# Tuning a nanobody against a nuclear transport factor 2 family protein

A phenylalanine in a loop is the landmark of this site, offering an aromatic ring among polar and nonpolar neighbours. It belongs to our target, a nuclear transport factor 2 family protein from Gammaproteobacteria. All structures and binding effects here are computed, not measured.

Target sequence: MQESEKLARAWIDGWNAGKPDDIPLATDFVHSSPFGTVSGREKYLDWVRPLAEKNVTSLKIIRTVSSDSESAIWFEMGTPNGVVQCCDWVKIERGKIIAINSFYDATNLRE

Starting nanobody (VHH): QVQLQESGGGLVAAGGSLRLSCAASGNIRKIIAVGWYRQAPGKERELVASINFLGFTDYADSVKGRFTISRDNAKNTVYLAMASLKPEDTAVYYCAAATTESEFPDFEDEKYYNYWGQGTQVTVSS

The predicted pose of the binder on its target:
Amino acid sequence: MQESEKLARAWIDGWNAGKPDDIPLATDFVHSSPFGTVSGREKYLDWVRPLAEKNVTSLKIIRTVSSDSESAIWFEMGTPNGVVQCCDWVKIERGKIIAINSFYDATNLRE
Amino acid sequence: QVQLQESGGGLVAAGGSLRLSCAASGNIRKIIAVGWYRQAPGKERELVASINFLGFTDYADSVKGRFTISRDNAKNTVYLAMASLKPEDTAVYYCAAATTESEFPDFEDEKYYNYWGQGTQVTVSS
């Protein structure tokens, strides 16, 4: 299993375990999603700890496609309103996740 | 710049029902959670219910099973359906929204919510 795939899986597993602080994010980690971009590991973790610890615990990995330094991970996220299909594009450097672009249909989430 | 407008308050008999509405306008794409707070005379403001952008909800113990928070994305409106109302539910009810600019990650803390409505009075008579 490529390191990029291992880290992409660790990203999902950390959410499912309710332990987002255990995910190997770089200090200058950047997360982009339909809700915008958050820069910095600590700022990002501050935002997601309540979600990861209390709410989002049912992510199901469907498929990965990986290169040496990047992995696309398709997963399903269980919510009270049903399952959301998600794809995260994960970039790694020196054993750490440096960026994620998260893609999903936000129509029912933002409107 | 988010504006919140509550409506639906009023006088209702004990055991009755009421539905509060919170209509959001402005830069609403930044909203990640909406909460309903209430403040009775002489008491501190307390969180009653919240709903986040994924649809997860939370309720104060005193209202569990009686109140339901929901969201209509087409109308940019969050509702609080209140049933089996008691005189103890008498309060001013405030809608509050947290955005991606919030500095506090804990949705149970008032400071998590950046924007507040003006409040709507709910009075439950015996």

Numbering runs sequentially along each chain, not by an antibody scheme. That phenylalanine is target Phe35, initially contacted by binder Ile32 and Phe53 from the binding loops CDR1 and CDR2. CDR3 lies along the target's Asp46, Trp47, Pro50 and Lys54. Each trial modifies the best design so far, the incumbent, and is compared with it.

## 1. F53L + F104P

Here F53L + F104P lowers predicted binding. Binder Phe53 rests against target Phe35 and Leu109, while binder Phe104, in CDR3, has no stable partner. Leucine keeps the hydrophobicity but gives up the ring. The variant cannot be placed reliably, so its contacts are unknown, and the starting design remains the incumbent.

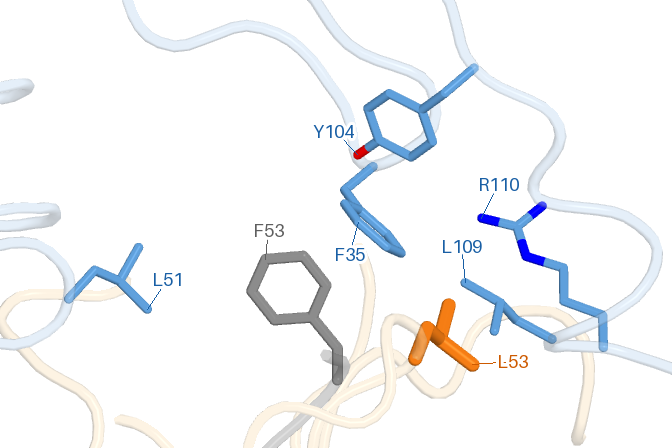
F53L is shown near target Phe35 and Leu109, with the old side chain gray, the new one orange and target residues blue. Throughout, dashed lines are the polar contacts of just the one model drawn; the description keeps to bonds found in a majority of the models.

## 2. N52E + G55S

As a result of N52E + G55S, predicted affinity decreases. In CDR2, Asn52 hydrogen-bonds to target Asn55, and Gly55 grazes target Pro80 and Asn81. Glutamate adds length and charge, while serine restricts backbone angles. Either could matter, but no dependable pose emerges to decide between them.

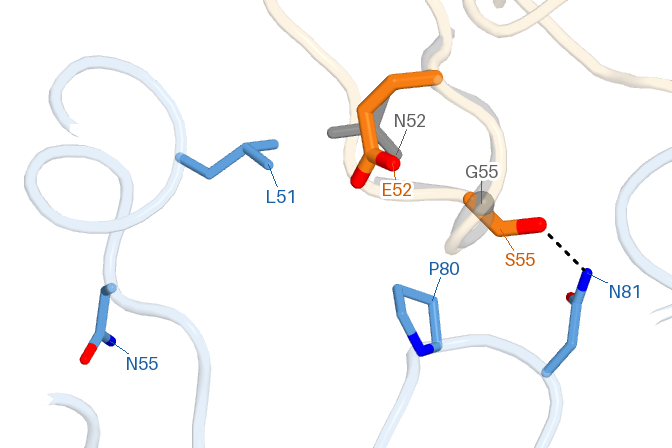
N52E + G55S appears beside target Asn55, Pro80 and Asn81.

## 3. I31V + F56H

With I31V + F56H, the nanobody is predicted to bind more loosely. Ile31 in CDR1 only brushes target Phe35, whereas Phe56 in CDR2 lies against target Asn55, Val56, Thr79 and Pro80. Histidine's smaller, more polar ring may cover that patch poorly, although the variant's placement is uncertain.

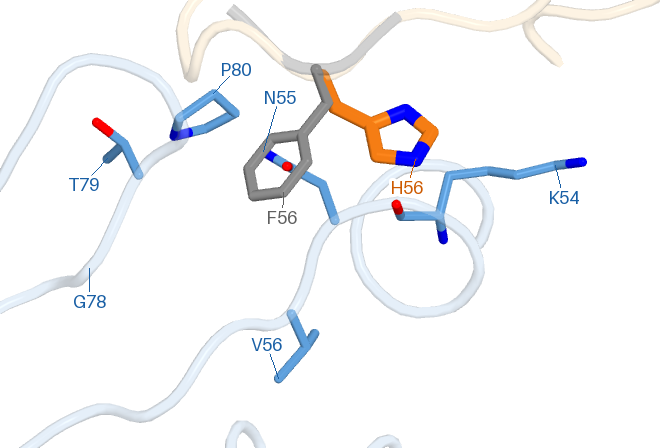
F56H is drawn with target Asn55, Val56, Thr79 and Pro80.

## 4. F56E + E108W

Here F56E + E108W weakens modelled binding. Binder Phe56 trades its packing ring for a charge, and CDR3's Glu108 loses the carboxylate that forms a salt bridge with target Lys54. Both losses are plausible causes, and the new contacts are unresolved.

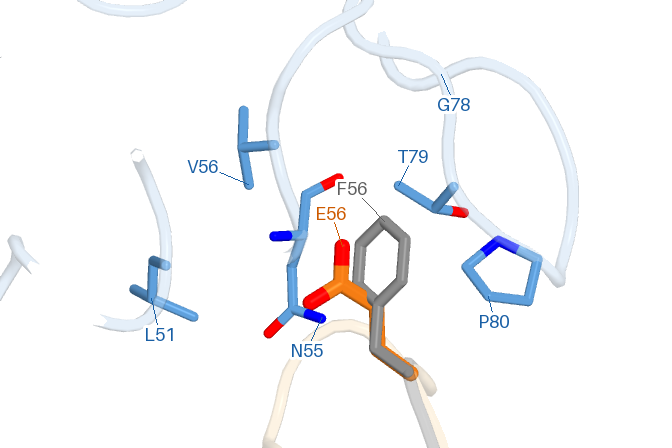
F56E is overlaid on the earlier design's pose, near target Asn55, Val56 and Pro80.

## 5. N52Q + F107H

Following N52Q + F107H, computed affinity falls. Glutamine extends binder Asn52's amide by one carbon, possibly spoiling its hydrogen bond to target Asn55. In CDR3, histidine replaces the nonpolar ring that Phe107 sets against target Pro50. Without a trustworthy pose, both explanations remain conjecture.

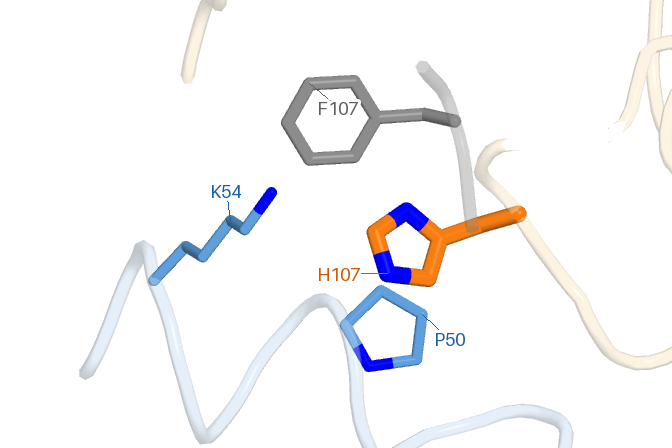
F107H is shown beside target Pro50 and Lys54.

## 6. F53I + P105G

Carrying F53I + P105G, the nanobody is expected to bind about as well as the incumbent. Binder Ile53 retains target Phe35 and Leu109 and adds Arg110, suggesting that a ring is dispensable here. In CDR3, Pro105 sits against target Asp46 and Trp47, while its replacement merely skims Trp47.

The pose shifts, bringing hydrogen bonds from binder Leu54's backbone to target Thr79 and Asn81, and from binder Glu103 to target Ser33. Gains and losses may cancel. Neither substitution is carried forward.

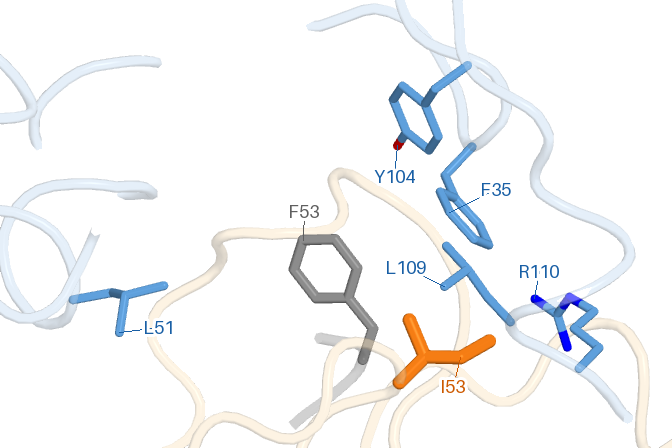
F53I appears among target Phe35, Leu109 and Arg110.

## 7. N52D + L54T

Here N52D + L54T reduces predicted binding. Leu54 in CDR2 nestles against target Met77 and Leu109, nonpolar partners that probably suit a short, polar threonine less well. Aspartate also removes the side-chain hydrogen-bond donor from binder position 52. The variant has no reliable pose in which to check either idea.

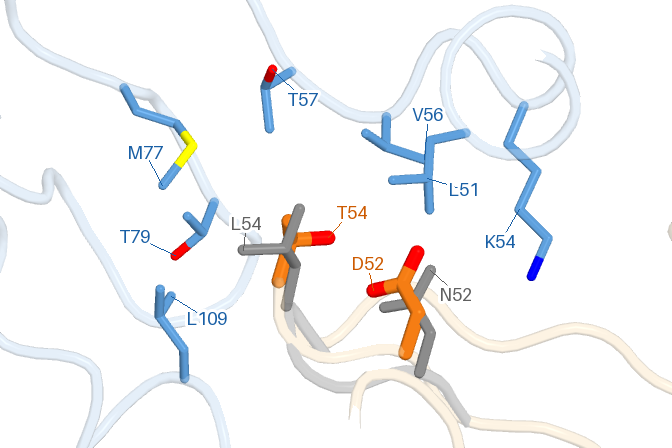
N52D + L54T is drawn with target Leu51, Met77 and Leu109.

## 8. F104P + P105G

As a result of F104P + P105G, predicted affinity increases. The CDR3 proline effectively moves back one position. Binder Pro104 takes over the packing against target Asp46 and Trp47, where Phe104 made no lasting contact, and binder Gly105 lightly touches target Asp46 and Pro50. The salt bridge to target Lys54 passes from binder Glu108 to Asp106.

Proline rings sit well on tryptophan, and an adjacent glycine may let the loop adopt the necessary turn, though neither effect is isolated. Both substitutions enter the new incumbent.

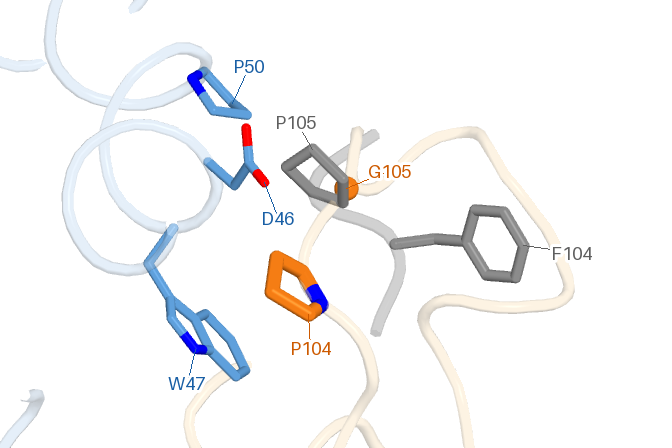
F104P + P105G is shown against target Asp46, Trp47 and Pro50.

## 9. A33V + F53L

With A33V + F53L, the nanobody is predicted to bind far more loosely. Ala33 in CDR1 has no consistent target contact, so valine's bulk might act within the binder itself. Leucine alters the side chain facing target Phe35 and Leu109. No clear pose results, and the contacts do not explain so large a loss.

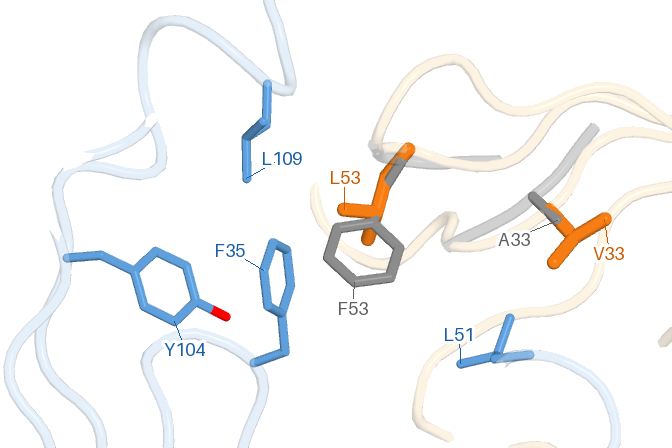
A33V + F53L appears with target Phe35, Tyr104 and Leu109.

## 10. F53D + S102A

Here F53D + S102A sharply lowers computed binding. Aspartate puts a charge where binder Phe53 meets target Phe35 and Leu109, and burying an unpaired charge is usually costly. CDR3's Ser102, which leans on target Trp47, also loses its hydroxyl. The variant's placement is too doubtful to reveal new contacts.

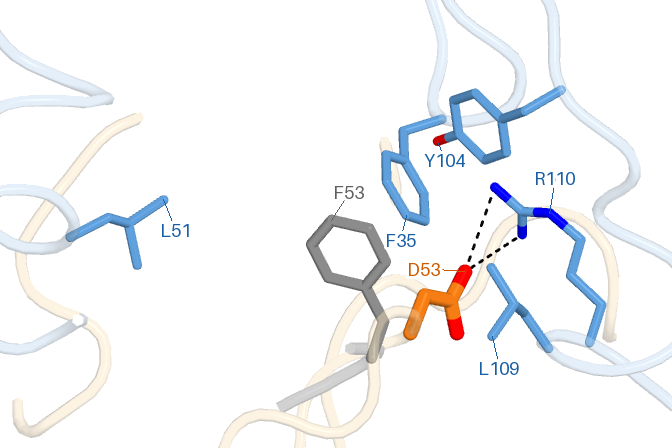
F53D is drawn near target Phe35, Leu109 and Arg110.

## 11. I31V + F56Q

After I31V + F56Q, predicted affinity drops steeply, and no convincing pose is found. Binder Ile31 has only glancing contact with target Phe35, while binder Phe56 covers target Asn55, Thr79 and Pro80. Swapping that ring for a flexible amide is the likelier cause, but I31V is never tested alone.

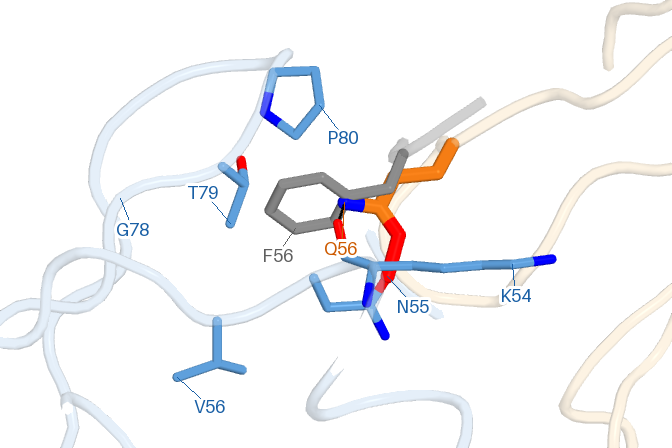
F56Q is shown beside target Asn55, Thr79 and Pro80.

## 12. G55Y + F56G

Bearing G55Y + F56G, the nanobody is expected to bind much more weakly. The aromatic ring moves one step back along CDR2. This may uncover target Asn55, Thr79 and Pro80 while crowding the place that binder Gly55 occupied, though the new arrangement is uncertain.

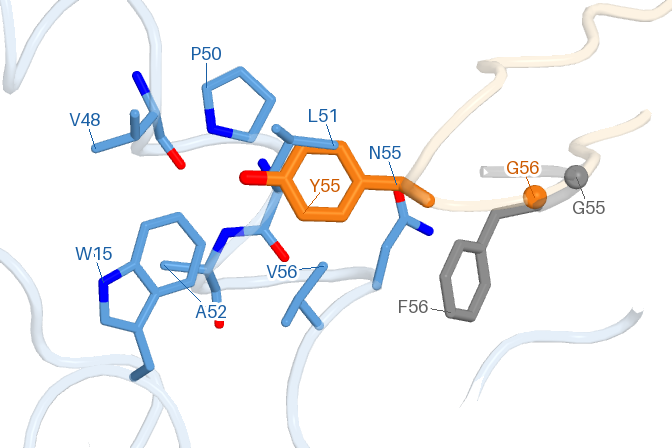
G55Y + F56G is overlaid on the earlier design's pose, with target Trp15, Leu51, Asn55 and Val56.

## 13. F53L + D106P

Here F53L + D106P greatly raises predicted binding. The pose shifts: where binder Phe53 met target Phe35 and Leu109, Leu53 meets target Pro34, Phe35, Ala106 and Arg110. In CDR3, position 106 exchanges its salt bridge with target Lys54 for proline packing against target Trp47.

Binder Asn52 gives up its hydrogen bond to target Asn55 and settles against Phe35. Binder Leu54 gains target Phe35 and Tyr104, while binder Pro104 leaves target Asp46.

The inference is that closer nonpolar packing outweighs the lost polar contacts. F53L also features in the losses of trials 1 and 9, so any benefit from it probably depends on its surroundings. Both substitutions are carried forward.

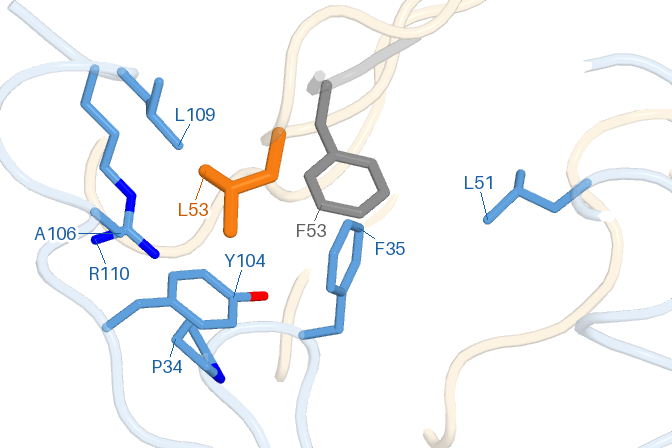
F53L appears among target Pro34, Phe35, Ala106 and Arg110.

## 14. N52D + F107Y

As a result of N52D + F107Y, modelled affinity decreases greatly. Binder Asn52 and Phe107 both contact target Phe35 in the incumbent, and neither replacement does. Asp52 just reaches target Leu51, and Tyr107 rests on that same leucine. The added charge, the hydroxyl or both may disfavor packing around the target's ring.

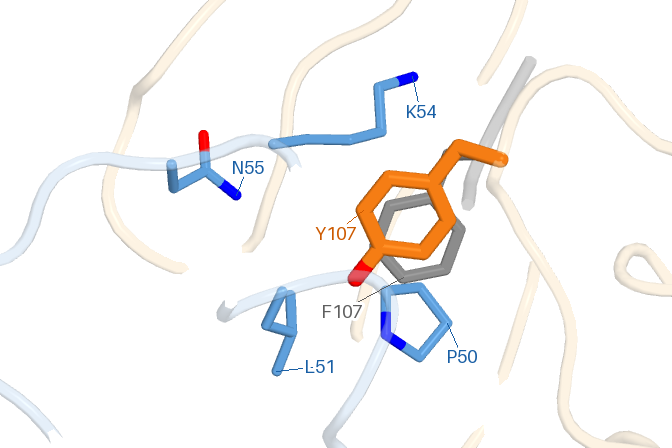
F107Y is shown with the old binder overlaid on the new pose, near target Pro50, Leu51 and Lys54.

## 15. N52D + K111S

With N52D + K111S, the nanobody is predicted to bind far less tightly. Binder Asp52 keeps the contact with target Phe35, and CDR3 position 111 has no steady partner before or after. Binder Leu54 even gains a backbone hydrogen bond to target Asn81. These contacts do not account for the loss, but shielding a carboxylate from water beside a nonpolar ring might.

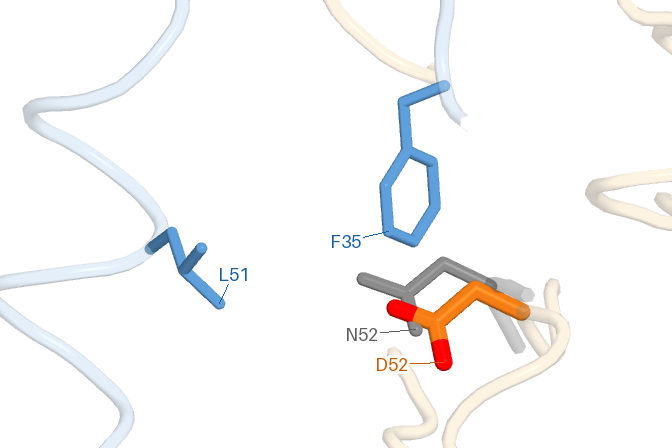
N52D is drawn beside target Phe35 and Leu51.

## 16. K30S + N52D

Here K30S + N52D strongly reduces computed binding. CDR1 position 30 makes no stable target contact as either residue. Binder Asp52 again touches target Phe35, and framework Asn73 gains contact with target Leu109. Three large losses on this incumbent share N52D, which implicates the aspartate without isolating it.

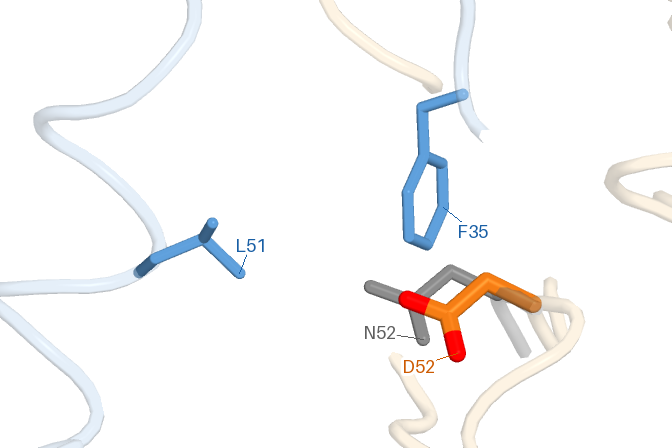
N52D appears with target Phe35 and Leu51.

## 17. I32Q + L54F

Following I32Q + L54F, predicted affinity falls sharply. Binder Ile32 presses on target Phe35, and binder Leu54 fits among target Phe35, Met77, Thr79, Tyr104 and Leu109. Glutamine may be too polar, or phenylalanine too bulky, but there is no credible pose to examine. The incumbent stands.

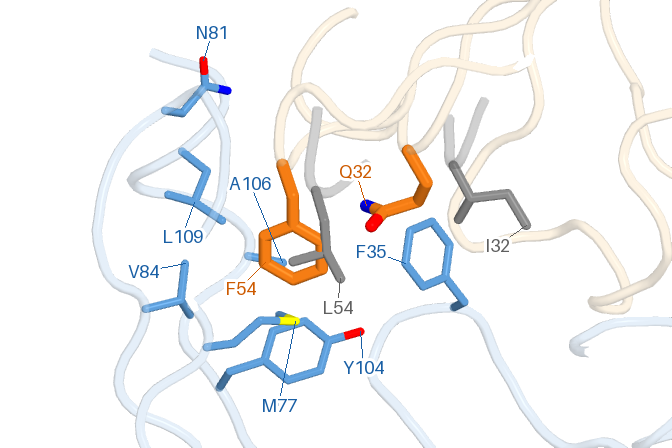
I32Q + L54F is shown among target Phe35, Met77, Tyr104 and Leu109.

## What this target wants

The best design comes from trial 13 and carries F53L + F104P + P105G + D106P. It is predicted to bind far better than the start, with a confidently modelled interface.

Final sequence: QVQLQESGGGLVAAGGSLRLSCAASGNIRKIIAVGWYRQAPGKERELVASINLLGFTDYADSVKGRFTISRDNAKNTVYLAMASLKPEDTAVYYCAAATTESEPGPFEDEKYYNYWGQGTQVTVSS

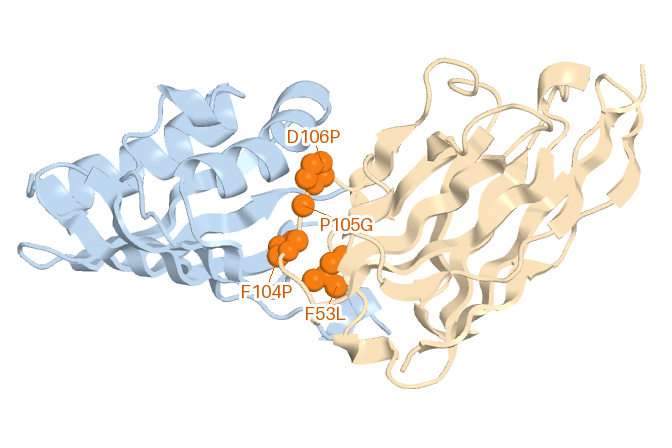
The whole final complex shows the target in pale blue and the binder in pale orange, with side chains that differ from the start as orange spheres.

The predictions favor surrounding target Phe35 with uncharged, mostly nonpolar side chains: binder Ile32, Asn52, Leu53, Leu54, Pro104 and Phe107. Leu54 also reaches target Met77, Tyr104 and Leu109, while binder Phe56 supplies a ring against target Thr79 and Pro80. At target Trp47, they favor the binder's Pro104, Gly105 and Pro106, with both prolines packing and the glycine backbone forming a hydrogen bond.

Polar contacts complete the modelled interface, though no trial tests them directly. Binder Asp58 and Glu103 form salt bridges with target Lys54 and Lys43, respectively, and binder Arg29, Arg71 and Asn73 hydrogen-bond to the target stretch from Asn108 to Arg110.

Because substitutions come in pairs, advice on single binder positions is inference. The predictions argue against acidic residues at 52 or 53, replacing Phe56, adding polarity at 32 or 107, and exchanging Leu54 for a polar or bulkier side chain. They favor leucine at 53 in combination with the proline-glycine-proline stretch in CDR3.